The starting design is a nanobody modelled against a largely helical surface of an HTH hxlR-type domain-containing protein.

Target sequence: MDDCLPSYTPLEDTGFGYTLSLINGKYKMIIMYWLYGKTVMRFNEMQRCIGNISFRTLSNTLKELERDGLIIRKEYPQIPPKVEYRLSERGQSLIPLLDMMCEWGEQNKPS

Starting nanobody: QVQLVESGGGLVQAGGSLRLSCAASGFTDGIGRMAWFRRAPGKEREFVAAISLSGSVTFYTDSVKGRFTISRDHAKNTVSLQMNSLRPEDTAVYYCAAVGPFRPSRRESDYDYWGQGTRVTVSA

Predicted complex (target, then binder):
């Protein structure tokens, strides 16, 4: 089949395209991998661990992840408020893919 | 205080099985790849097996492939090594090792944390 022809299934409706729509972007996968490793994190902790990410970018990325059901934000009623983030069950189910990316990178990055 | 504590070592006849366990505690930044190394008498320590953060990717040295299975329980922070079809040349002190997430883990020197070891003796 010539790749110039339209397909019956738009890319975004394929399994690959759907997964990409959930995790595409510079920081989504990195945030999820950190949350798996540390189980529960607060905003400032994530910002420090990731590094080189602005408050606005981290805030917006977390909102997208929460909207897509990949993380859970929990606010505790105290002063000052404590807000924690963790992976949802759906978010955790993606972690084996991220493990494979990490291990591939470790084996293939320059020494 | 970070600790790795191995258990499950012992004496077994050739062809037998043992299951080693390693409990990790005190890791405030999480645990990345975990591994088993071994040191036979008079020899240098060598890699045996490793397992990724989530447990989805495993590595084995050639001499143990098909006989040893590494696994981990993320919730309990434990790693295990199921050793089947044991041979006298598997006799060694077995060490649990770990590295933090997002850290290099390609070489023995990349592992920051080590247990004290558990002795496995396989008799003919």
């Amino acid at each position: 089949m010539d790749d110039c022809l339209p397909s019956y299934t738009p890319l975004e409706d394929t399994g690959f395209g759907y997964t990409l729509s959930l995790i595409n972007g510079k920081y989504k996968m990195i945030i999820m991998y950190w949350l798996y490793g540390k189980t529960v994190m607060r905003f400032n902790e994530m910002q420090r661990c990731i590094g080189n990410i602005s408050f606005r970018t981290l805030s917006n990325t977390l909102k997208e992840l929460e909207r897509d059901g990949l993380i859970i934000r929990k606010e505790y009623p105290q002063i000052p408020p404590k807000v924690e983030y963790r992976l949802s069950e759906r978010g955790q189910s993606l972690i084996p893919l991220l493990d494979m990316m990490c291990e591939w990178g470790e084996q293939n990055k320059p020494s | 205080q970070v600790q790795l504590v191995e258990s499950g070592g012992g004496l077994v006849q050739a062809g037998g099985s043992l299951r080693l366990s390693c409990a990790a505690s005190g890791f405030t930044d999480g645990i990345g790849r975990m591994a088993w190394f071994r040191r036979a008498p008079g020899k240098e320590r060598e890699f045996v097996a490793a397992i990724s953060l989530s447990g989805s990717v495993t590595f084995y040295t050639d001499s143990v492939k098909g006989r040893f299975t590494i696994s981990r329980d993320h919730a309990k922070n434990t790693v295990s090594l199921q050793m089947n079809s044991l041979r006298p040349e598997d006799t060694a002190v077995y060490y649990c090792a770990a590295v933090g997430p997002f850290r290099p883990s390609r070489r023995e020197s990349d592992y920051d944390y080590w247990g004290q070891g558990t002795r496995v003796t396989v008799s003919a």

Residues are numbered sequentially along each chain, not by an antibody scheme. In CDR2, Ser52, Ser54 and Ser56 form hydrogen bonds with target Asp99, while Leu53 lies against target Tyr33 and Tyr36. In CDR1, Asp29 makes a salt bridge with target Lys38, and Arg33 with target Glu103. CDR3 rests Phe102 on target Tyr33 and Trp34 and extends Arg106 to target Glu106 and Ser111. Framework His74 also meets target Tyr36.

All structures and binding effects here are computed, not measured, and may be mistaken. Each mutant is made from the best design so far, the incumbent, and compared with it.

## Mutant 1: p.Ser54Thr

With p.Ser54Thr in CDR2, predicted binding is weaker. Ser54 sits against target Tyr36 and hydrogen-bonds to target Asp99 through its backbone and side chain. Threonine keeps the hydroxyl but adds a methyl group, which may crowd this arrangement. The mutant has no reliable pose in which to check that idea.

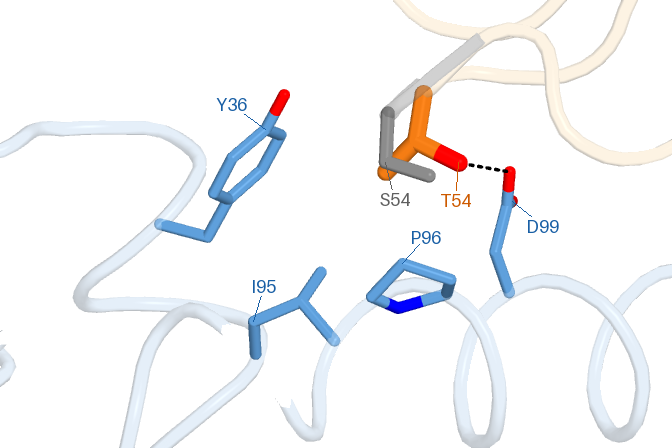
The p.Ser54Thr change, with the old side chain in gray, the new one in orange, and target Tyr36, Ile95, Pro96 and Asp99 in blue. These views use one predicted model apiece and draw its polar contacts as dashes; the text follows the consensus of the predictions, so the two can differ.

## Mutant 2: p.Gly55Ile

The neighboring change, p.Gly55Ile, is computed to be highly unfavorable. Gly55 only grazes target Asp99, and the mutant cannot be placed with confidence. Glycine allows tight turns that a branched side chain resists, so isoleucine may distort the loop that presents the serines.

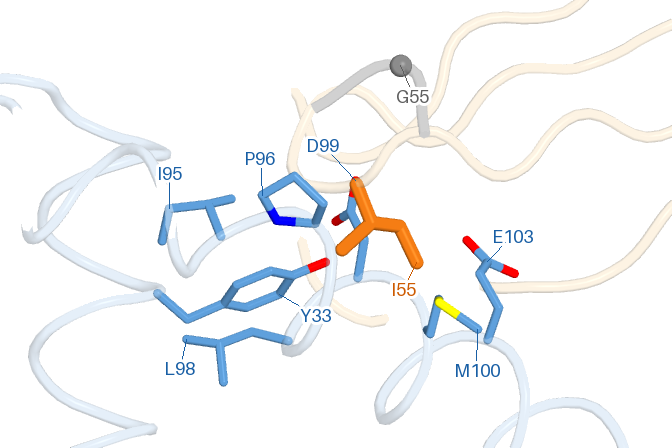
The p.Gly55Ile mutant laid onto the earlier pose, near target Tyr33, Pro96, Asp99 and Met100.

## Mutant 3: p.Pro104Asp

In CDR3, p.Pro104Asp makes predicted binding weaker. Pro104 has only marginal contact with target Glu106, and the mutant's pose is uncertain. A plausible cause is repulsion, since the new carboxylate would lie near target Glu103 and Glu106.

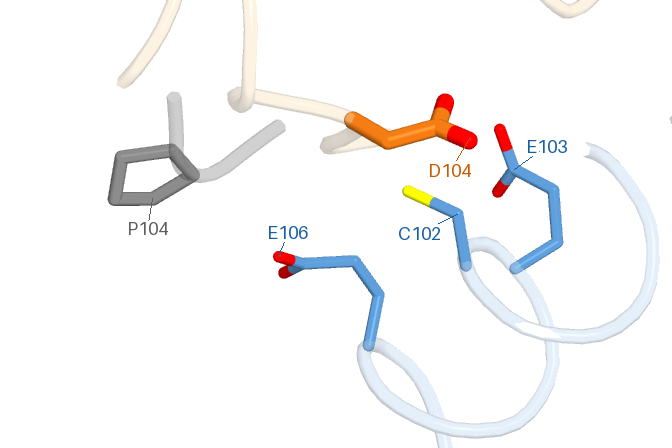
The p.Pro104Asp mutant laid onto the earlier pose, with target Cys102, Glu103 and Glu106.

## Mutant 4: p.Pro104Ser

At the same position, p.Pro104Ser is computed to be favorable, and this mutant becomes the incumbent. Where proline hardly engaged, serine hydrogen-bonds to target Glu103 and rests against target Glu106. A neutral hydrogen-bond donor probably suits this acidic patch better than proline or aspartate does. Elsewhere, binder Asp29 gains a salt bridge with target Arg48, while binder Arg106 loses its hydrogen bonds to target Glu106 and Ser111.

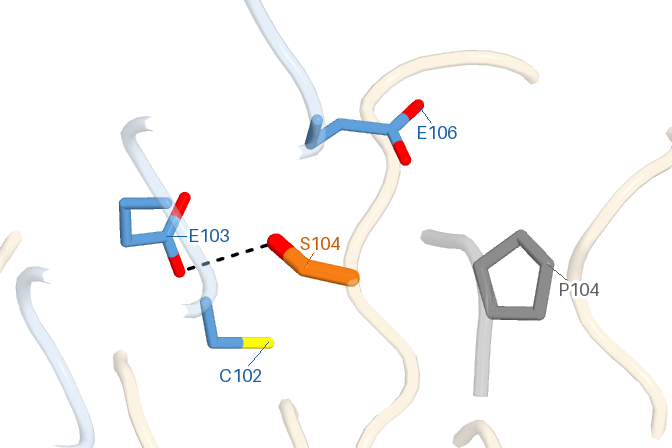
The p.Pro104Ser change beside target Cys102, Glu103 and Glu106, with the old binder laid onto the new pose.

## Mutant 5: p.Arg33Gly

Predicted binding is stronger with p.Arg33Gly in CDR1, which is carried forward alongside Ser104. The salt bridge from Arg33 to target Glu103 disappears, as does that from binder Asp29 to target Lys38, and glycine makes no lasting contact.

CDR3, however, engages differently. Its Arg103 forms a salt bridge with target Glu106, though close to the positive target Lys109, and its Ser104 trades packing against that glutamate for a backbone hydrogen bond. Removing a long side chain may give CDR3 room to settle, which could outweigh the lost salt bridges.

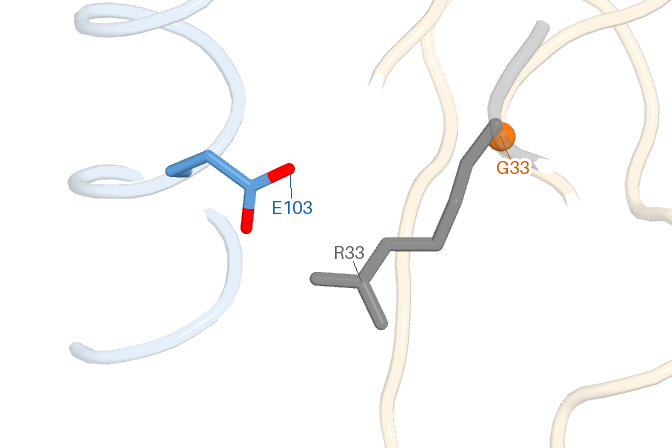
The p.Arg33Gly change and target Glu103.

## Mutant 6: p.Arg107Tyr

The CDR3 change p.Arg107Tyr leaves predicted binding about the same and is not kept. Arginine only brushes target Ser111, and tyrosine finds no steady partner. The position seems too peripheral for this swap of charge for a ring to matter.

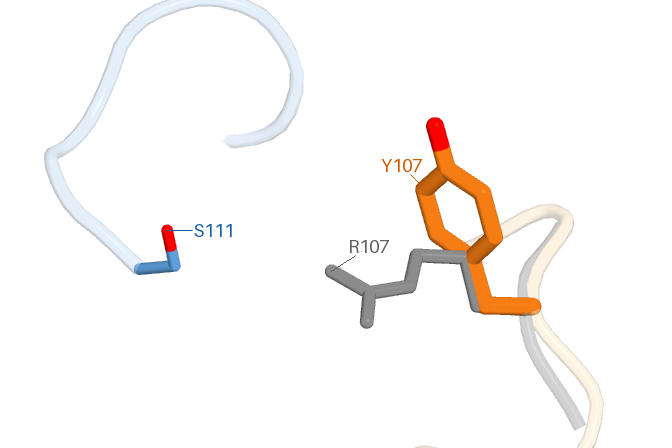
The p.Arg107Tyr change near target Ser111.

## Mutant 7: p.Arg103Gln

Also in CDR3, p.Arg103Gln is computed to be unfavorable. Glutamine gives up the salt bridge with target Glu106 and merely skims target Cys102, while binder Ser104 loses its backbone hydrogen bond to target Glu106. The like-charge pairing with target Lys109 goes and binder Asp29 regains target Lys38, but these apparently do not make up for a looser hold on the acidic patch.

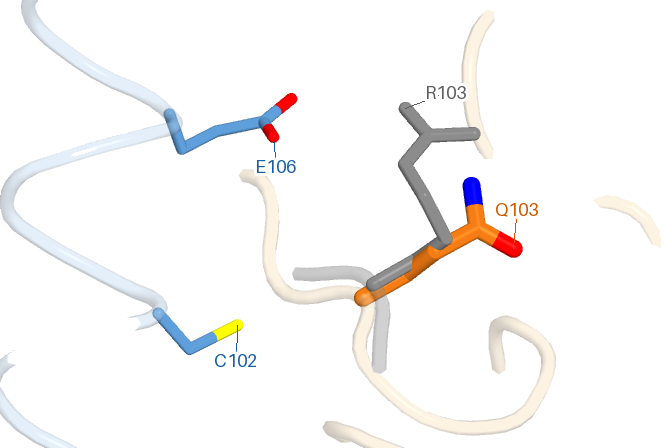
The p.Arg103Gln change with target Cys102 and Glu106.

## Mutant 8: p.Pro101Met

With p.Pro101Met in CDR3, predicted binding is stronger, so the incumbent now carries Gly33, Met101 and Ser104. Proline touched only target Trp34, whereas methionine spreads across target Tyr33, Trp34 and Gly37. Its flexible, nonpolar chain probably molds to this aromatic surface. Charges may contribute too: binder Asp29 recovers its salt bridge with target Lys38, and binder Arg103 is no longer close to target Lys109.

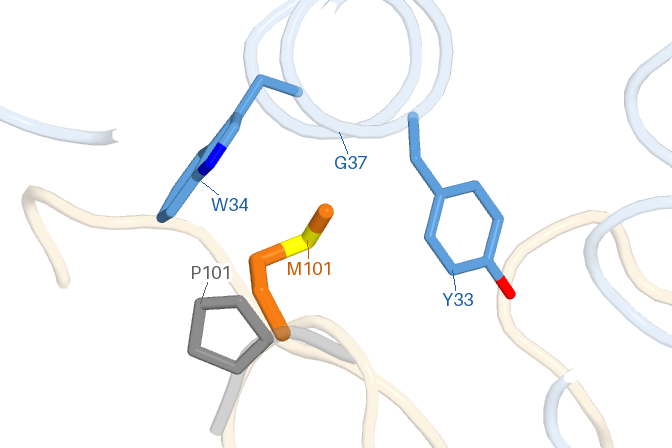
The p.Pro101Met change beside target Tyr33, Trp34 and Gly37.

## Mutant 9: p.Phe102Arg

One residue along, p.Phe102Arg makes predicted binding much weaker. Phe102 nestles against target Ile30, Tyr33 and Trp34, and no dependable pose emerges with arginine. Burying a charge in this nonpolar patch would likely be costly, on top of losing the ring's packing.

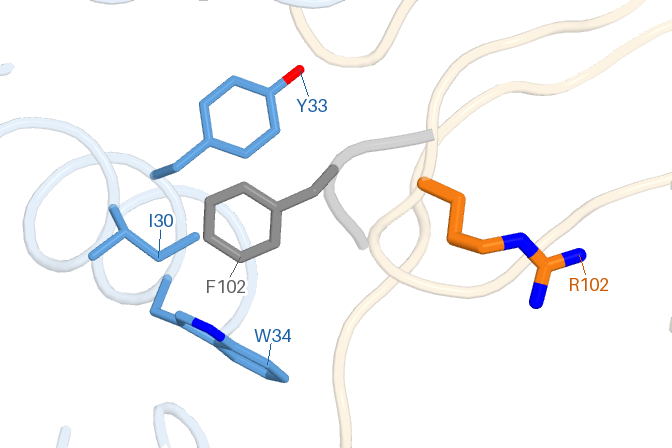
The p.Phe102Arg change with target Ile30, Tyr33 and Trp34.

## Mutant 10: p.Met101Phe

The CDR3 change p.Met101Phe is computed to be strongly unfavorable. Phenylalanine meets target Tyr33, Trp34 and Gly37 just as methionine does, so the local contacts do not explain the drop. Further away, binder Asp29 loses its salt bridge with target Lys38, and binder Arg103 again approaches target Lys109. The rigid ring may shift how the nanobody sits.

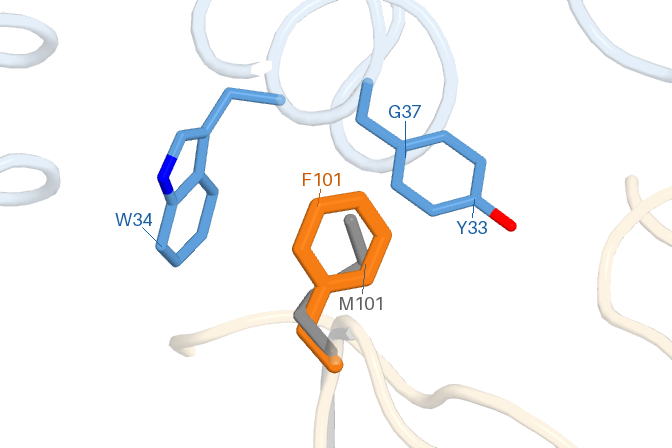
The p.Met101Phe change against target Tyr33, Trp34 and Gly37.

## Mutant 11: p.Arg103Tyr

Predicted binding is far weaker with p.Arg103Tyr in CDR3. In the present incumbent, Arg103 makes only glancing contact with target Cys102 and Glu106, and the mutant has no trustworthy pose, so contacts say little here. Since glutamine is also unfavorable, arginine's charge or reach may matter near this acidic surface even without a steady salt bridge.

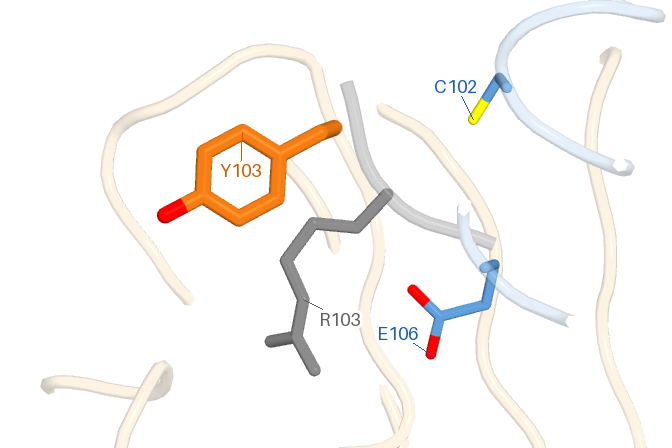
The p.Arg103Tyr change near target Cys102 and Glu106.

## Mutant 12: p.Phe59His

In CDR2, p.Phe59His is computed to be roughly neutral, and the incumbent stays. Histidine lies against target Glu103 as phenylalanine does, and adds a hydrogen bond to it. That bond may do no more than replace those both groups would otherwise make with water.

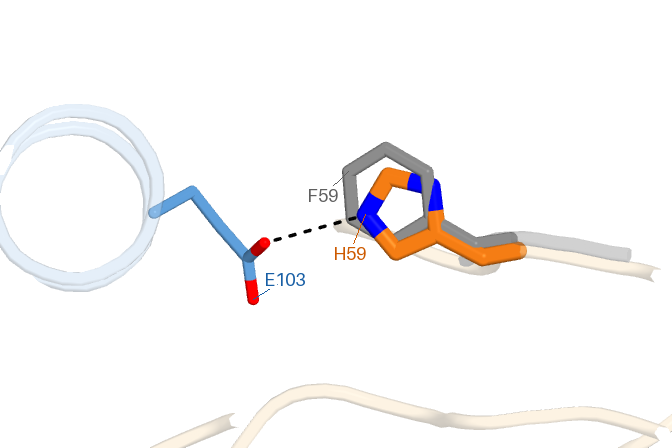
The p.Phe59His change and target Glu103.

## Mutant 13: p.Phe59Ile

Predicted binding is essentially unchanged by p.Phe59Ile, so Phe59 remains. Isoleucine preserves the packing against target Glu103, although binder Ser104 loses its hydrogen bond to that residue and binder Asp110 comes near the like-charged target Glu106. Position 59 does not appear to need an aromatic ring.

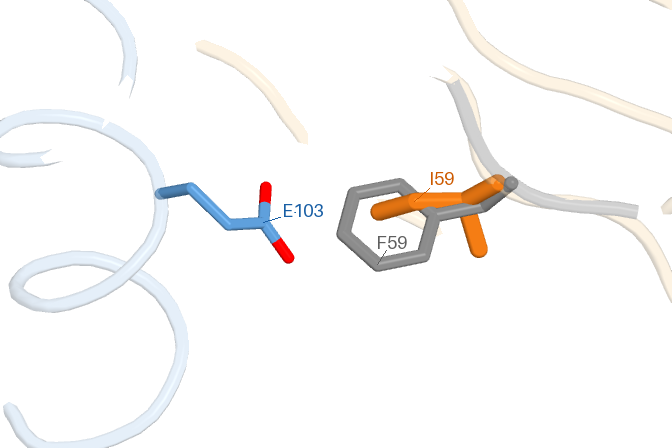
The p.Phe59Ile change beside target Glu103.

## Mutant 14: p.Ser54Pro

The CDR2 change p.Ser54Pro is computed to be very unfavorable. Proline touches target Tyr36, Ile95 and Asp99, but it has neither a hydroxyl nor a backbone NH, and serine's hydrogen bonds to that aspartate vanish. Binder Ser52, Ser56 and Val57 also lose packing. Together with the threonine result, this suggests that the site depends on both serine's hydrogen bonding and its small size.

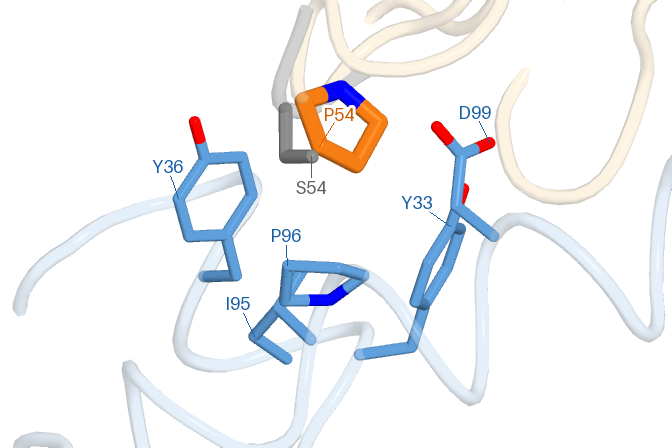
The p.Ser54Pro change among target Tyr33, Tyr36, Ile95, Pro96 and Asp99.

## Mutant 15: p.Phe102Leu

With p.Phe102Leu in CDR3, predicted binding is much weaker. Leucine keeps contact with target Tyr33 but no longer reaches target Ile30 or Trp34, and binder Met101 slips off target Tyr33. As leucine and arginine both fare poorly, the patch probably needs the broad, flat ring, with hydrophobicity alone being insufficient.

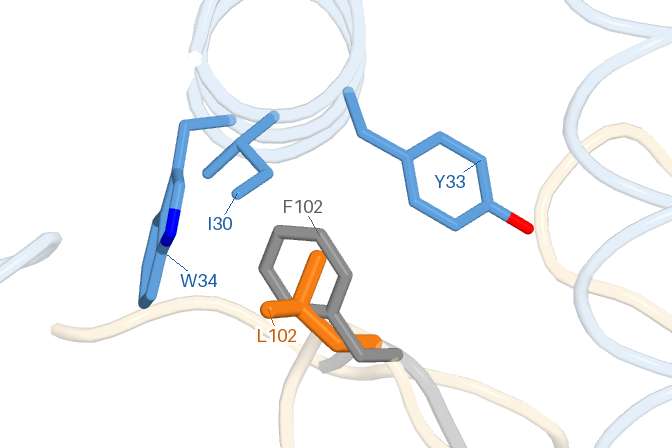
The p.Phe102Leu change with target Ile30, Tyr33 and Trp34.

## Mutant 16: p.Ser52Gly

Back in CDR2, p.Ser52Gly is computed to be highly unfavorable. Ser52 presses against target Asp99 and hydrogen-bonds to it, whereas glycine scarcely reaches it. Binder Ser56 loses its own bond to that aspartate, and binder Ser54 shifts from target Tyr36 to target Ile95 and Pro96. A new backbone hydrogen bond from binder Leu53 to target Asp99 seems not to compensate. Ser52 may help organize the whole loop.

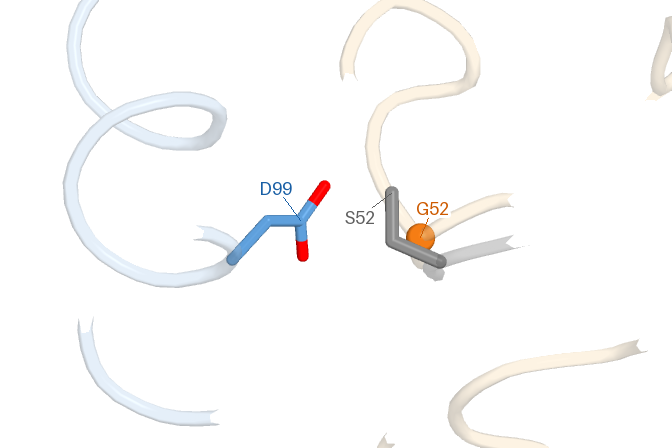
The p.Ser52Gly change next to target Asp99.

## Mutant 17: p.Asp29Glu

The CDR1 change p.Asp29Glu leaves predicted binding about level and is not carried forward. Aspartate pairs with target Lys38, while the longer glutamate pairs with target Arg48. One salt bridge appears to stand in for the other.

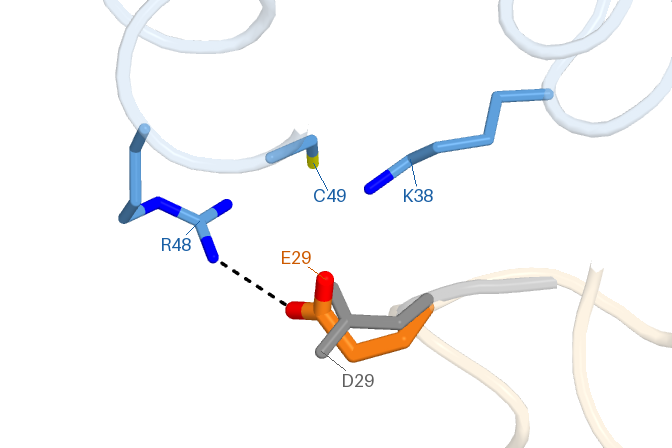
The p.Asp29Glu change with target Lys38, Arg48 and Cys49.

## Mutant 18: p.Thr28Val

Predicted binding is far weaker after p.Thr28Val in CDR1. Thr28 makes a backbone hydrogen bond to target Lys38, while valine, similar in shape but lacking the hydroxyl, has no stable target contact. The hydroxyl may hold the loop in position for that bond. Effects also reach CDR3, where Ser104 loses its hydrogen bond to target Glu103 and binder Asp110 nears target Glu106.

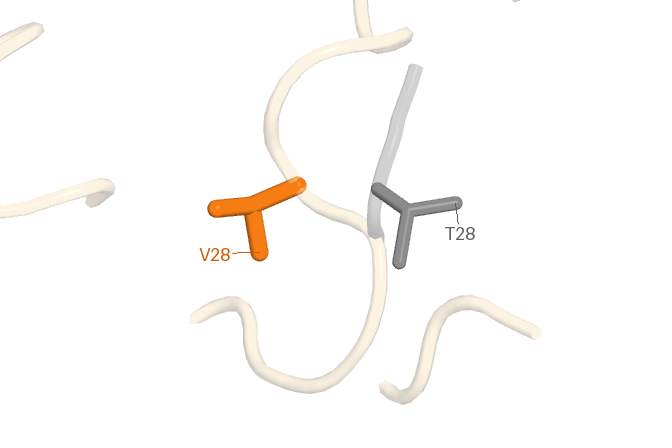
The p.Thr28Val change, with the old binder laid onto the new pose and no target residue close enough to draw.

## The resulting design

The best design combines p.Arg33Gly, p.Pro101Met and p.Pro104Ser. Its predicted binding is much stronger than that of the starting nanobody, and its interface is modelled with confidence.

Final nanobody: QVQLVESGGGLVQAGGSLRLSCAASGFTDGIGGMAWFRRAPGKEREFVAAISLSGSVTFYTDSVKGRFTISRDHAKNTVSLQMNSLRPEDTAVYYCAAVGMFRSSRRESDYDYWGQGTRVTVSA

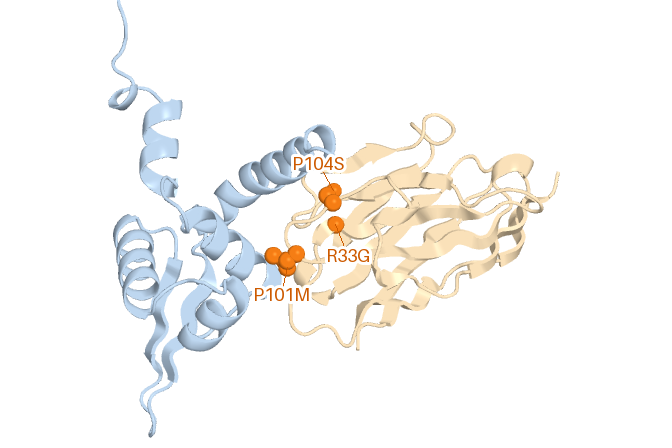
The whole final complex, with the target in pale blue, the binder in pale orange and the side chains that differ from the start as orange spheres.

## What the predictions favor

Around target Asp99, the predictions favor small hydrogen-bond donors: binder Ser52, Ser54 and the unvaried Ser56, with Gly55 in the turn. On the nonpolar patch of target Ile30, Tyr33 and Trp34, they favor an aromatic ring at binder position 102 beside a flexible methionine at 101.

Facing target Glu103 and Glu106, they favor serine at binder position 104 and arginine at 103, with glycine preferred to arginine at 33. Binder Arg106, also unvaried, ends up in a salt bridge with target Glu103 and a hydrogen bond with target Gln107. Near target Lys38, the preference is for threonine at binder position 28, with either acidic residue at 29. Binder positions 59 and 107 tolerate the changes tried.

By these predictions, a binder should avoid added bulk or lost hydroxyls in the CDR2 turn, valine at 28, phenylalanine at 101, loss of the ring at 102, neutral replacements at 103 and a negative charge at 104.